Mutations in a minibinder against a DnaB-like helicase domain

The target was a DnaB-like helicase N-terminal domain-containing protein from uncultured Desulfovibrio sp.

Target sequence: MGRKKNKTTNDAVQKIAAEKTSSQHEEDAARGKALENALFNWERRVLGLVLLHPSSLFYLLETISPDDFCFVRHKILYKTMQELYDAGESIDLVTLAERLRSDGNFEKAGGPIYLGELVPCLEDKSKKRKKS

Starting binder sequence: MERDYNRALERFFKRLAFEFDVFVEILREFPEDDGDTRRYLKELLRDTADALIRIADLLFPEASDKDPEKLKKMFERMIREIARFRRRR

Co-folded model of the target and the binder:
């Protein structure tokens, strides 16, 4: 077997140290991304609960404000739902979209595609499976 | 992880654990024969728990990655602390 050189030994130590640092950053990034994904899904379902049963806002508004949402589109959606609720108006996709358009916020809230994705019955159809 | 970052994560954990209780109260208001609503709320509770676990992973990476039972006990302990926070209302 060939003998080891000082240069080779230093290179191996540097590679091990770099690999550990890179692995730690990858793990931290993966944990951060996992939390971000969980929060996005959680916020989406909270908004979907309001569309499914608007009376849920009676309980939710005591503890959740628009500023508690991490994603801008969800802040706008929840604030708009709160405005409809406070006005005594019905909360559904039509009234929500009309208020968002009136306020100039429709595109910031994700537009018609995202509003459709909030509907609770569509979560089982994320792959667009057919009813047969 | 920085001290201010960890404090923000702890506060966020406490808020989500409190919201878990709110969702349970909402579930109690729905009739038993509304199976779609009950299923939806169970998924929301699952998402809430998943977010709590992800926060715990960031706060205690060496504990939560290696032992699911340890993670469960940490979750239960933090929930008890949130219940004490709730009583301040």
């Amino acid at each position: 077997m060939g003998r080891k050189k000082n240069k080779t030994t230093n290179d191996a130590v540097q590679k091990i140290a770099a690999e550990k640092t890179s692995s730690q950053h990858e793990e931290d990034a993966a944990r951060g991304k996992a939390l971000e994904n969980a929060l996005f899904n959680w916020e989406r379902r909270v908004l979907g609960l309001v569309l499914l049963h608007p009376s849920s806002l009676f309980y939710l508004l005591e503890t959740i404000s628009p500023d508690d949402f991490c994603f801008v589109r969800h802040k706008i959606l929840y604030k708009t739902m709160q405005e409809l609720y406070d006005a005594g108006e019905s909360i559904d996709l039509v009234t929500l979209a009309e208020r968002l358009r009136s306020d100039g916020n429709f595109e910031k809230a994700g537009g018609p595609i995202y509003l459709g994705e909030l509907v609770p019955c569509l979560e089982d159809k994320s792959k667009k499976r057919k009813k047969s | 992880m920085e001290r201010d970052y960890n404090r923000a994560l702890e506060r966020f954990f406490k808020r989500l654990a409190f919201e878990f209780d709110v969702f349970v109260e909402i579930l109690r208001e729905f009739p038993e024969d509304d199976g779609d609503t009950r299923r939806y709320l169970k998924e929301l509770l699952r998402d809430t728990a998943d977010a709590l676990i992800r926060i715990a992973d960031l706060l205690f990476p060496e504990a939560s990655d290696k032992d699911p039972e340890k993670l469960k006990k940490m979750f239960e302990r933090m929930i008890r602390e949130i219940a004490r926070f709730r009583r301040r209302r």

All structures and mutation effects below came from computational prediction, and none was measured.

1. T37I was made in the starting design, the first baseline. In binder helix 2, T37 packed against target L52 and hydrogen-bonded to target H53. The mutation made for a much worse predicted binder and was dropped. The variant could not be placed reliably on the target. Isoleucine is larger than threonine and lacks its hydroxyl, and the added bulk may have been the problem.

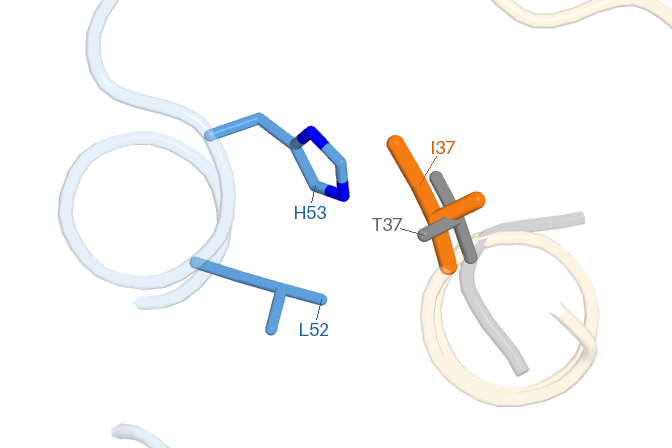
T37I near target L52 and H53, with the old side chain gray, the new one orange and target residues blue. Dashes in these pictures mark polar contacts in a single prediction; the text follows the consensus of the predictions, so the two can differ.

2. R15K changed a helix 1 arginine that hydrogen-bonded to the backbone of target T63 and lay against target D68 in a salt bridge. Given this mutation, the model expected improved binding, and the variant became the baseline. K15 kept all those interactions, while binder V22 lost contact with target Y59. Lysine preserved the positive charge that suits D68, but the contacts did not explain its advantage.

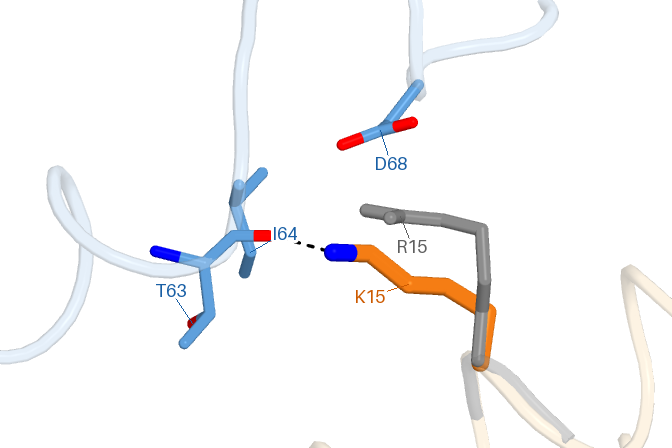
R15K with target T63, I64 and D68.

3. D34E/T48N/D50E altered the binder's loop before helix 2 and the helix itself. D34 grazed target H53, T48 packed against and hydrogen-bonded to target W42, and D50 just reached target A38. My read was a large loss in predicted affinity, so the baseline stood. No dependable pose emerged. Asparagine may have fitted the tryptophan less well than threonine, though no mutation was isolated.

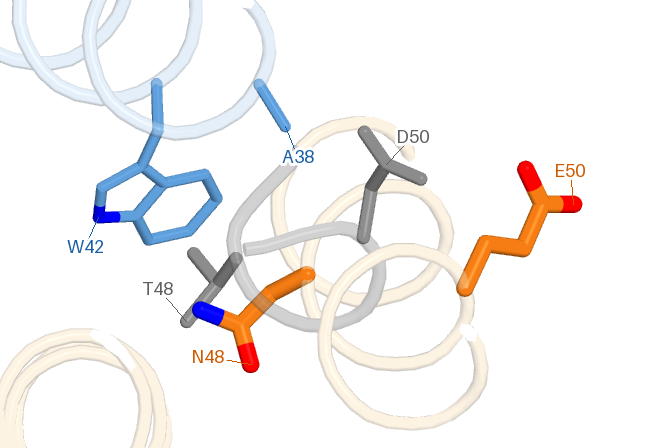
T48N and D50E with target A38 and W42.

4. E43S replaced a helix 2 glutamate that packed against target R45 and formed a salt bridge with it. This made for a far worse binder in the prediction and was set aside. S43 hydrogen-bonded to R45. Binder D47 and T48 stopped packing on target W42, while binder V22 gained target Y59 and T63, and binder L44 gained target V46. Trading a charge pair for a neutral hydrogen bond may have been costly in this particular sequence.

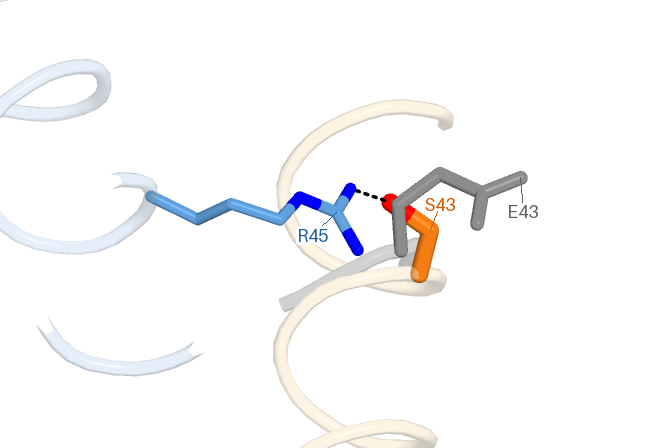
E43S with target R45.

5. Y5E/I26M/E43S combined the same serine with mutations in helix 1. Y5 had no consistent target contact, I26 packed on target Y59, and E43 paired with target R45. The model expected improved binding, and all three mutations entered the baseline. E5 made no lasting contact, M26 reached target S56 as well as Y59, and S43 hydrogen-bonded to R45, as did binder Y40. Binder L44 again gained target V46, D47 and T48 again lost packing on target W42, and binder F23 left target L60. Flexible methionine may have covered the surface better, but its effect could not be separated from that of Y5E. Evidently the salt bridge from position 43 was dispensable in this combination.

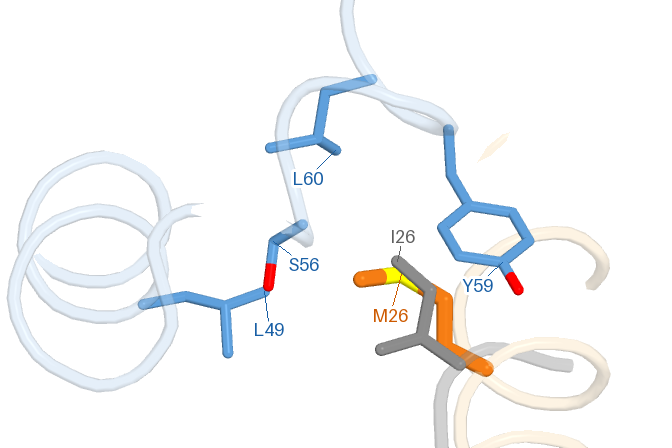
I26M with target L49, S56, Y59 and L60.

6. D47Q changed a helix 2 aspartate that hydrogen-bonded to target N41 and formed a salt bridge with target R45. I read the result as a steep fall in predicted affinity, and D47 stayed. Q47 packed against and hydrogen-bonded to R45, but the pose shifted and binder K15 lost its bond to the target T63 backbone. With E43 already gone, removing the remaining acidic partner of R45 probably weakened this anchor.

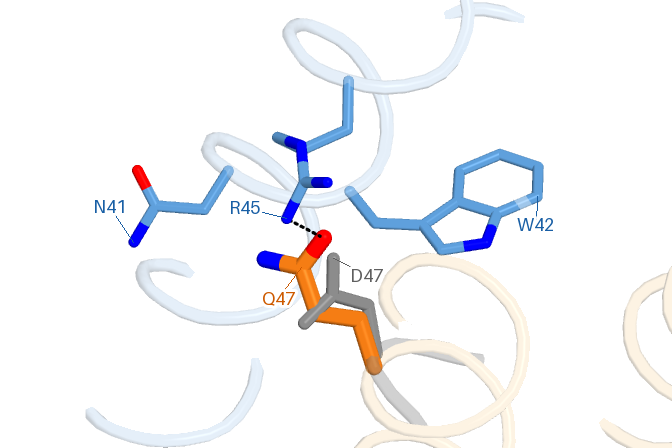
D47Q with target N41, W42 and R45.

7. Y40Q replaced a helix 2 tyrosine that hydrogen-bonded to target R45, including its backbone, and packed on target R45, G48, L49, L52 and P120. It made for an essentially unchanged predicted binder and was not adopted. Q40 kept the backbone bond and the packing on L49, L52 and P120, while binder S43 went from hydrogen bonding with R45 to packing against it. A long side chain with a polar tip apparently could do much of the tyrosine's work.

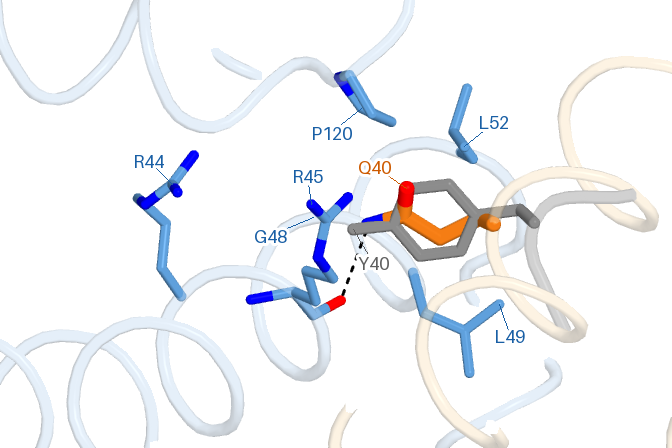
Y40Q with target R44, R45, G48, L49, L52 and P120.

8. D34A shortened the loop aspartate that brushed target H53. The model expected binding to be about unaltered, and the baseline was kept. A34 had no persistent target contact, suggesting that the aspartate's touch had contributed little.

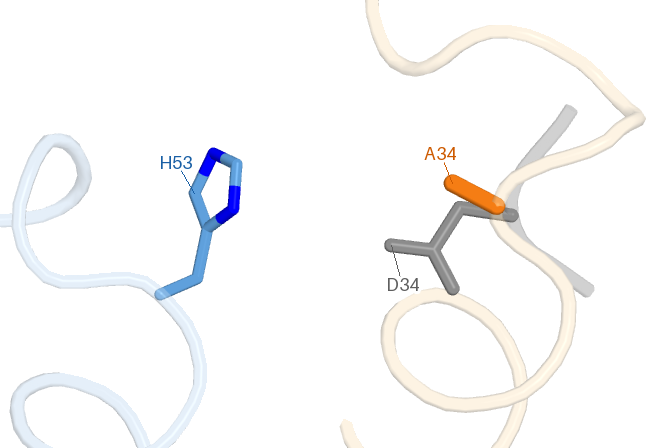
D34A with target H53.

9. K15H/E19F/M26D fell along binder helix 1. K15 engaged target D68 and the T63 backbone, E19 packed on target W42 and I64 and hydrogen-bonded to T63, and M26 rested on target S56 and Y59. My read was a severe loss of predicted affinity, and the variant was discarded. Its placement was too uncertain to assign contacts. Histidine is mostly uncharged, phenylalanine is bulky, and aspartate puts a charge where methionine had packed, so any of them could have contributed.

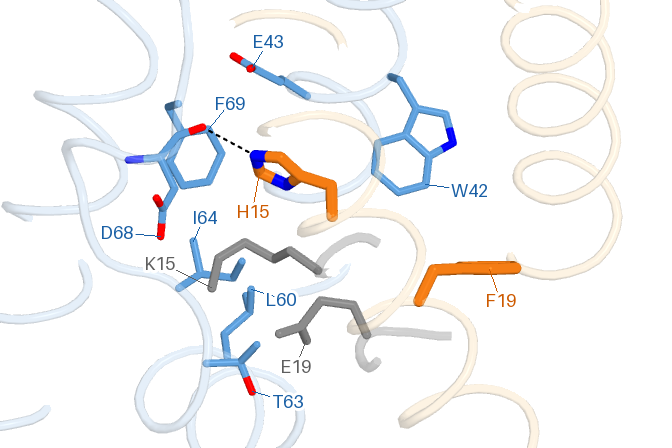
E19F and K15H with target W42, E43, L60, T63, I64, D68 and F69.

10. D34F/Y40V/L58D changed the loop residue beside target H53, the tyrosine spanning target R45, G48, L49, L52 and P120, and a helix 2 leucine packed on target R31, G32 and L35. Together they made for a much worse predicted binder and were rejected. The model found no convincing pose. Valine lacks tyrosine's reach and hydrogen bonding, and aspartate is a poor partner for L35, but the blame could not be apportioned.

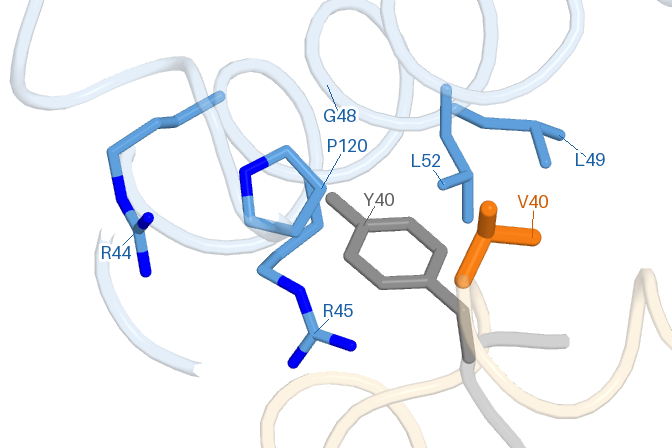
Y40V, with the variant superimposed on the baseline's pose, beside target R44, R45, G48, L49, L52 and P120.

11. T37V returned to the helix 2 threonine, which in this baseline only packed on target H53. Expected binding was roughly unaltered, so T37 remained. V37 packed on target L52 and H53. Valine is close to threonine in size, so the contrast with T37I suggested that bulk mattered more than the hydroxyl, although the baselines differed.

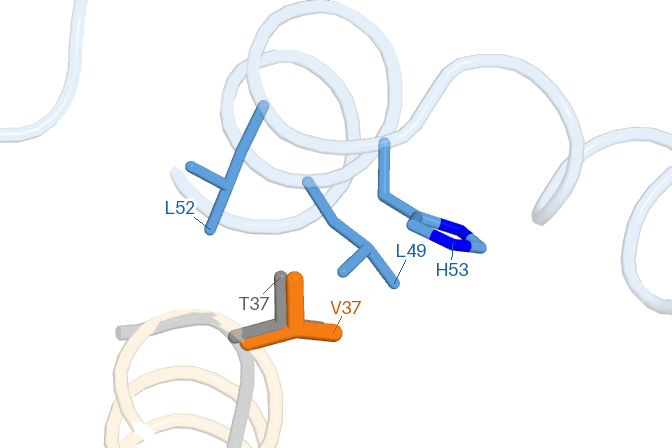
T37V with target L49, L52 and H53.

12. D36E lengthened a helix 2 aspartate that skimmed target L52. I read this as no real difference in predicted affinity, and it was not carried forward. E36 packed on L52, presumably through its extra methylene, but that contact seemed to add little.

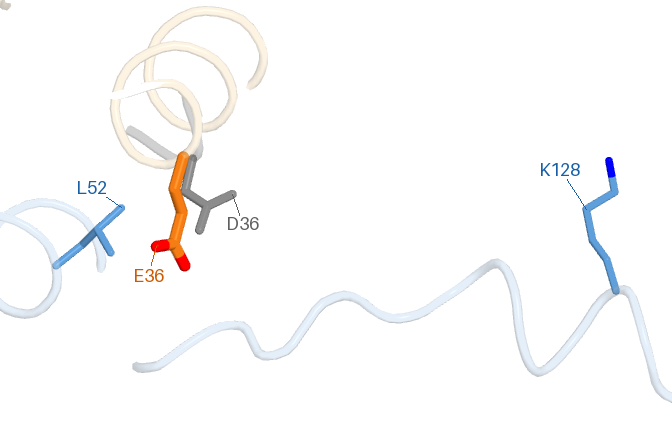
D36E with target L52 and K128.

13. F12L replaced a helix 1 phenylalanine that packed on target L39 and C70. The mutation made for a better predicted binder and joined the baseline. L12 kept L39 and no longer touched C70. The smaller hydrophobic side chain may have sat more comfortably against L39, since no new contact accounted for the gain.

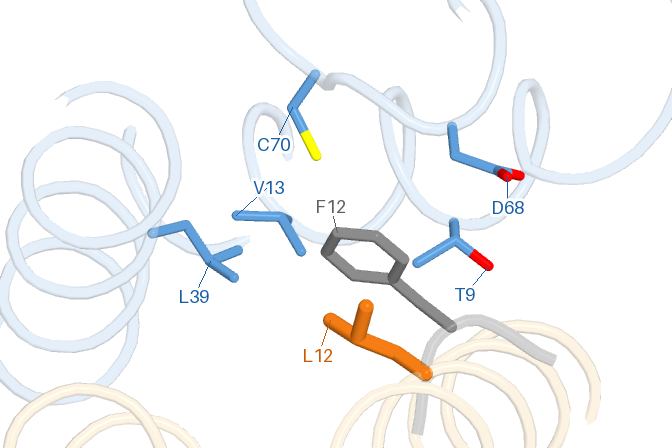
F12L with target T9, V13, L39, D68 and C70.

14. D47Q was tried in the baseline carrying L12, where D47 still hydrogen-bonded to target N41 and paired with target R45. The model expected diminished binding, and the aspartate was retained. Q47 only packed against N41 and R45, and binder T37 lost contact with target H53. The penalty was milder than in variant 6, but both results pointed to a need for negative charge here.

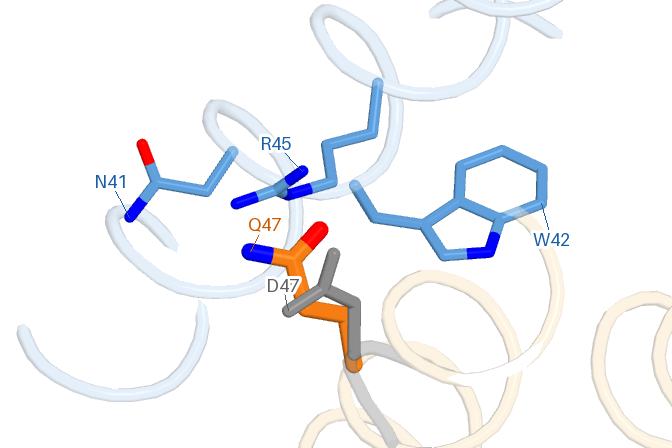
D47Q with target N41, W42 and R45.

15. E5D/F30Y/P61R involved three parts of the binder. E5 had no stable target contact, F30 in the loop packed on target H53 and Y59, and P61 in helix 3 grazed target R31. My read was a loss in predicted affinity, so the baseline held. D5 stayed clear of the target, Y30 kept H53 but traded Y59 for a hydrogen bond to target S56, and R61 lay against R31. Binder F23 regained target L60 and D47 regained target W42, while L44 lost target V46 and S43 exchanged its R45 hydrogen bond for packing. Repulsion between R61 and R31 was a plausible cause, though not an isolated one.

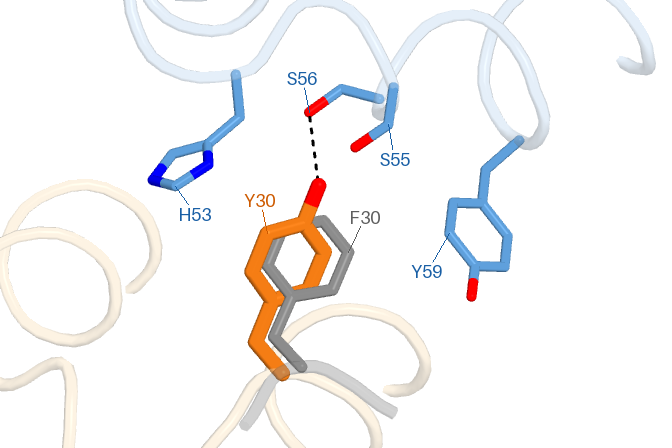
F30Y with target H53, S55, S56 and Y59.

16. E19S shortened the helix 1 glutamate that packed on target W42 and I64 and hydrogen-bonded to target T63. It left the predicted binder much the same and was not kept. S19 retained only W42, while binder V22 gained target Y59, L60 and T63. That extra packing may have offset what the glutamate had supplied.

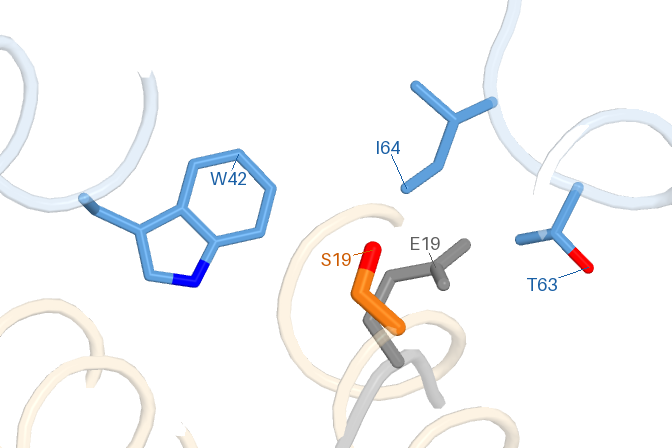
E19S with target W42, T63 and I64.

17. L58M changed the helix 2 leucine resting on target R31, G32 and L35. The model expected nearly unaltered binding, and L58 stayed. M58 kept R31 and G32 but lost L35, so another hydrophobic side chain of similar size seemed sufficient.

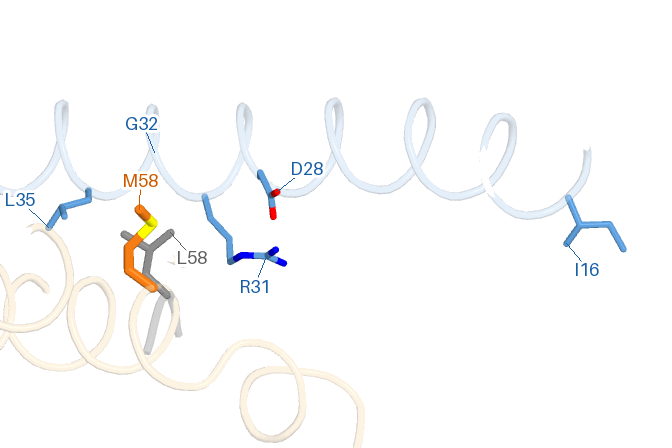
L58M with target I16, D28, R31, G32 and L35.

18. K70E reversed the charge of a helix 4 lysine with no regular target contact. I saw no real difference in predicted affinity, and the baseline was unchanged. E70 also stayed off the target, which probably explained the indifference.

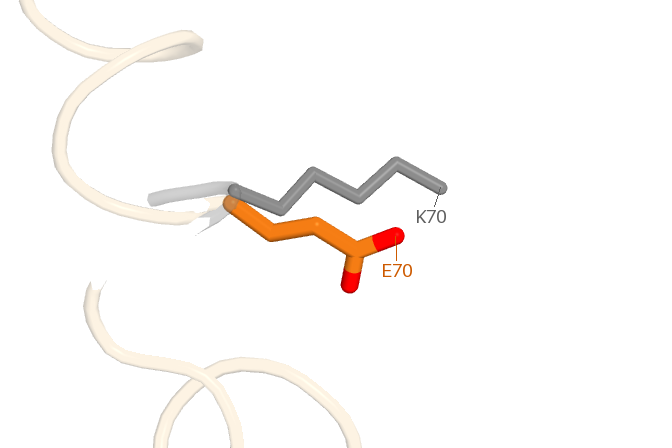
K70E, with no target residue close enough to be drawn.

The best design was variant 13, carrying Y5E/F12L/R15K/I26M/E43S. It was predicted to bind far better than the start, with a confidently modelled interface.

Final binder sequence: MERDENRALERLFKKLAFEFDVFVEMLREFPEDDGDTRRYLKSLLRDTADALIRIADLLFPEASDKDPEKLKKMFERMIREIARFRRRR

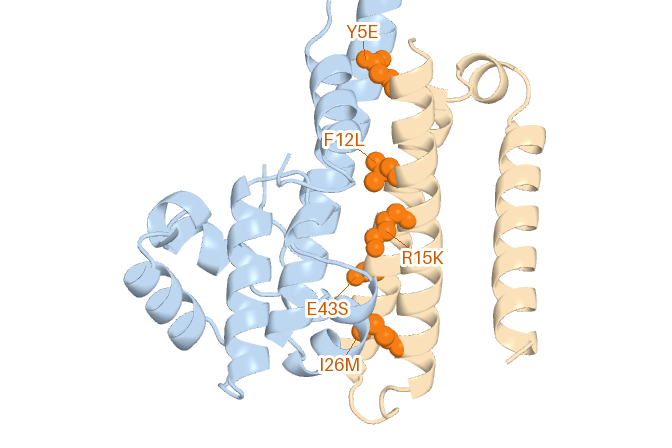
The final complex, with the target pale blue, the binder pale orange and side chains that differ from the start as orange spheres.

The predictions favored a binder that covered the target's hydrophobic surface with helices 1 and 2 and matched the neighboring charges. In helix 1, they preferred leucine over phenylalanine at 12 against target L39, and lysine over arginine at 15 against target D68 and the T63 backbone. Binder L16 and F23 packed on target W42, and M26, which helped only as part of a combination, lay on target S56 and Y59.

In helix 2, the clearest preference was aspartate at 47, facing target N41 and R45. Position 40 accepted tyrosine or glutamine, both able to reach target L49, L52 and P120 and bond to the R45 backbone. Position 37 favored a small threonine or valine beside target H53, and 58 took leucine or methionine near target R31 and G32. Binder T48 bonded to target W42, and D65 paired with target R31. Conservative or smaller side chains were tolerated at 19, 34 and 36, as was charge reversal at 70.

The predictions argued against isoleucine at 37, neutralizing D47, and E43S without its companion mutations. Less certainly, since these came only in combinations, they disfavored aspartate at packing positions 26 and 58, a short side chain at 40, and positive charge beside target R31.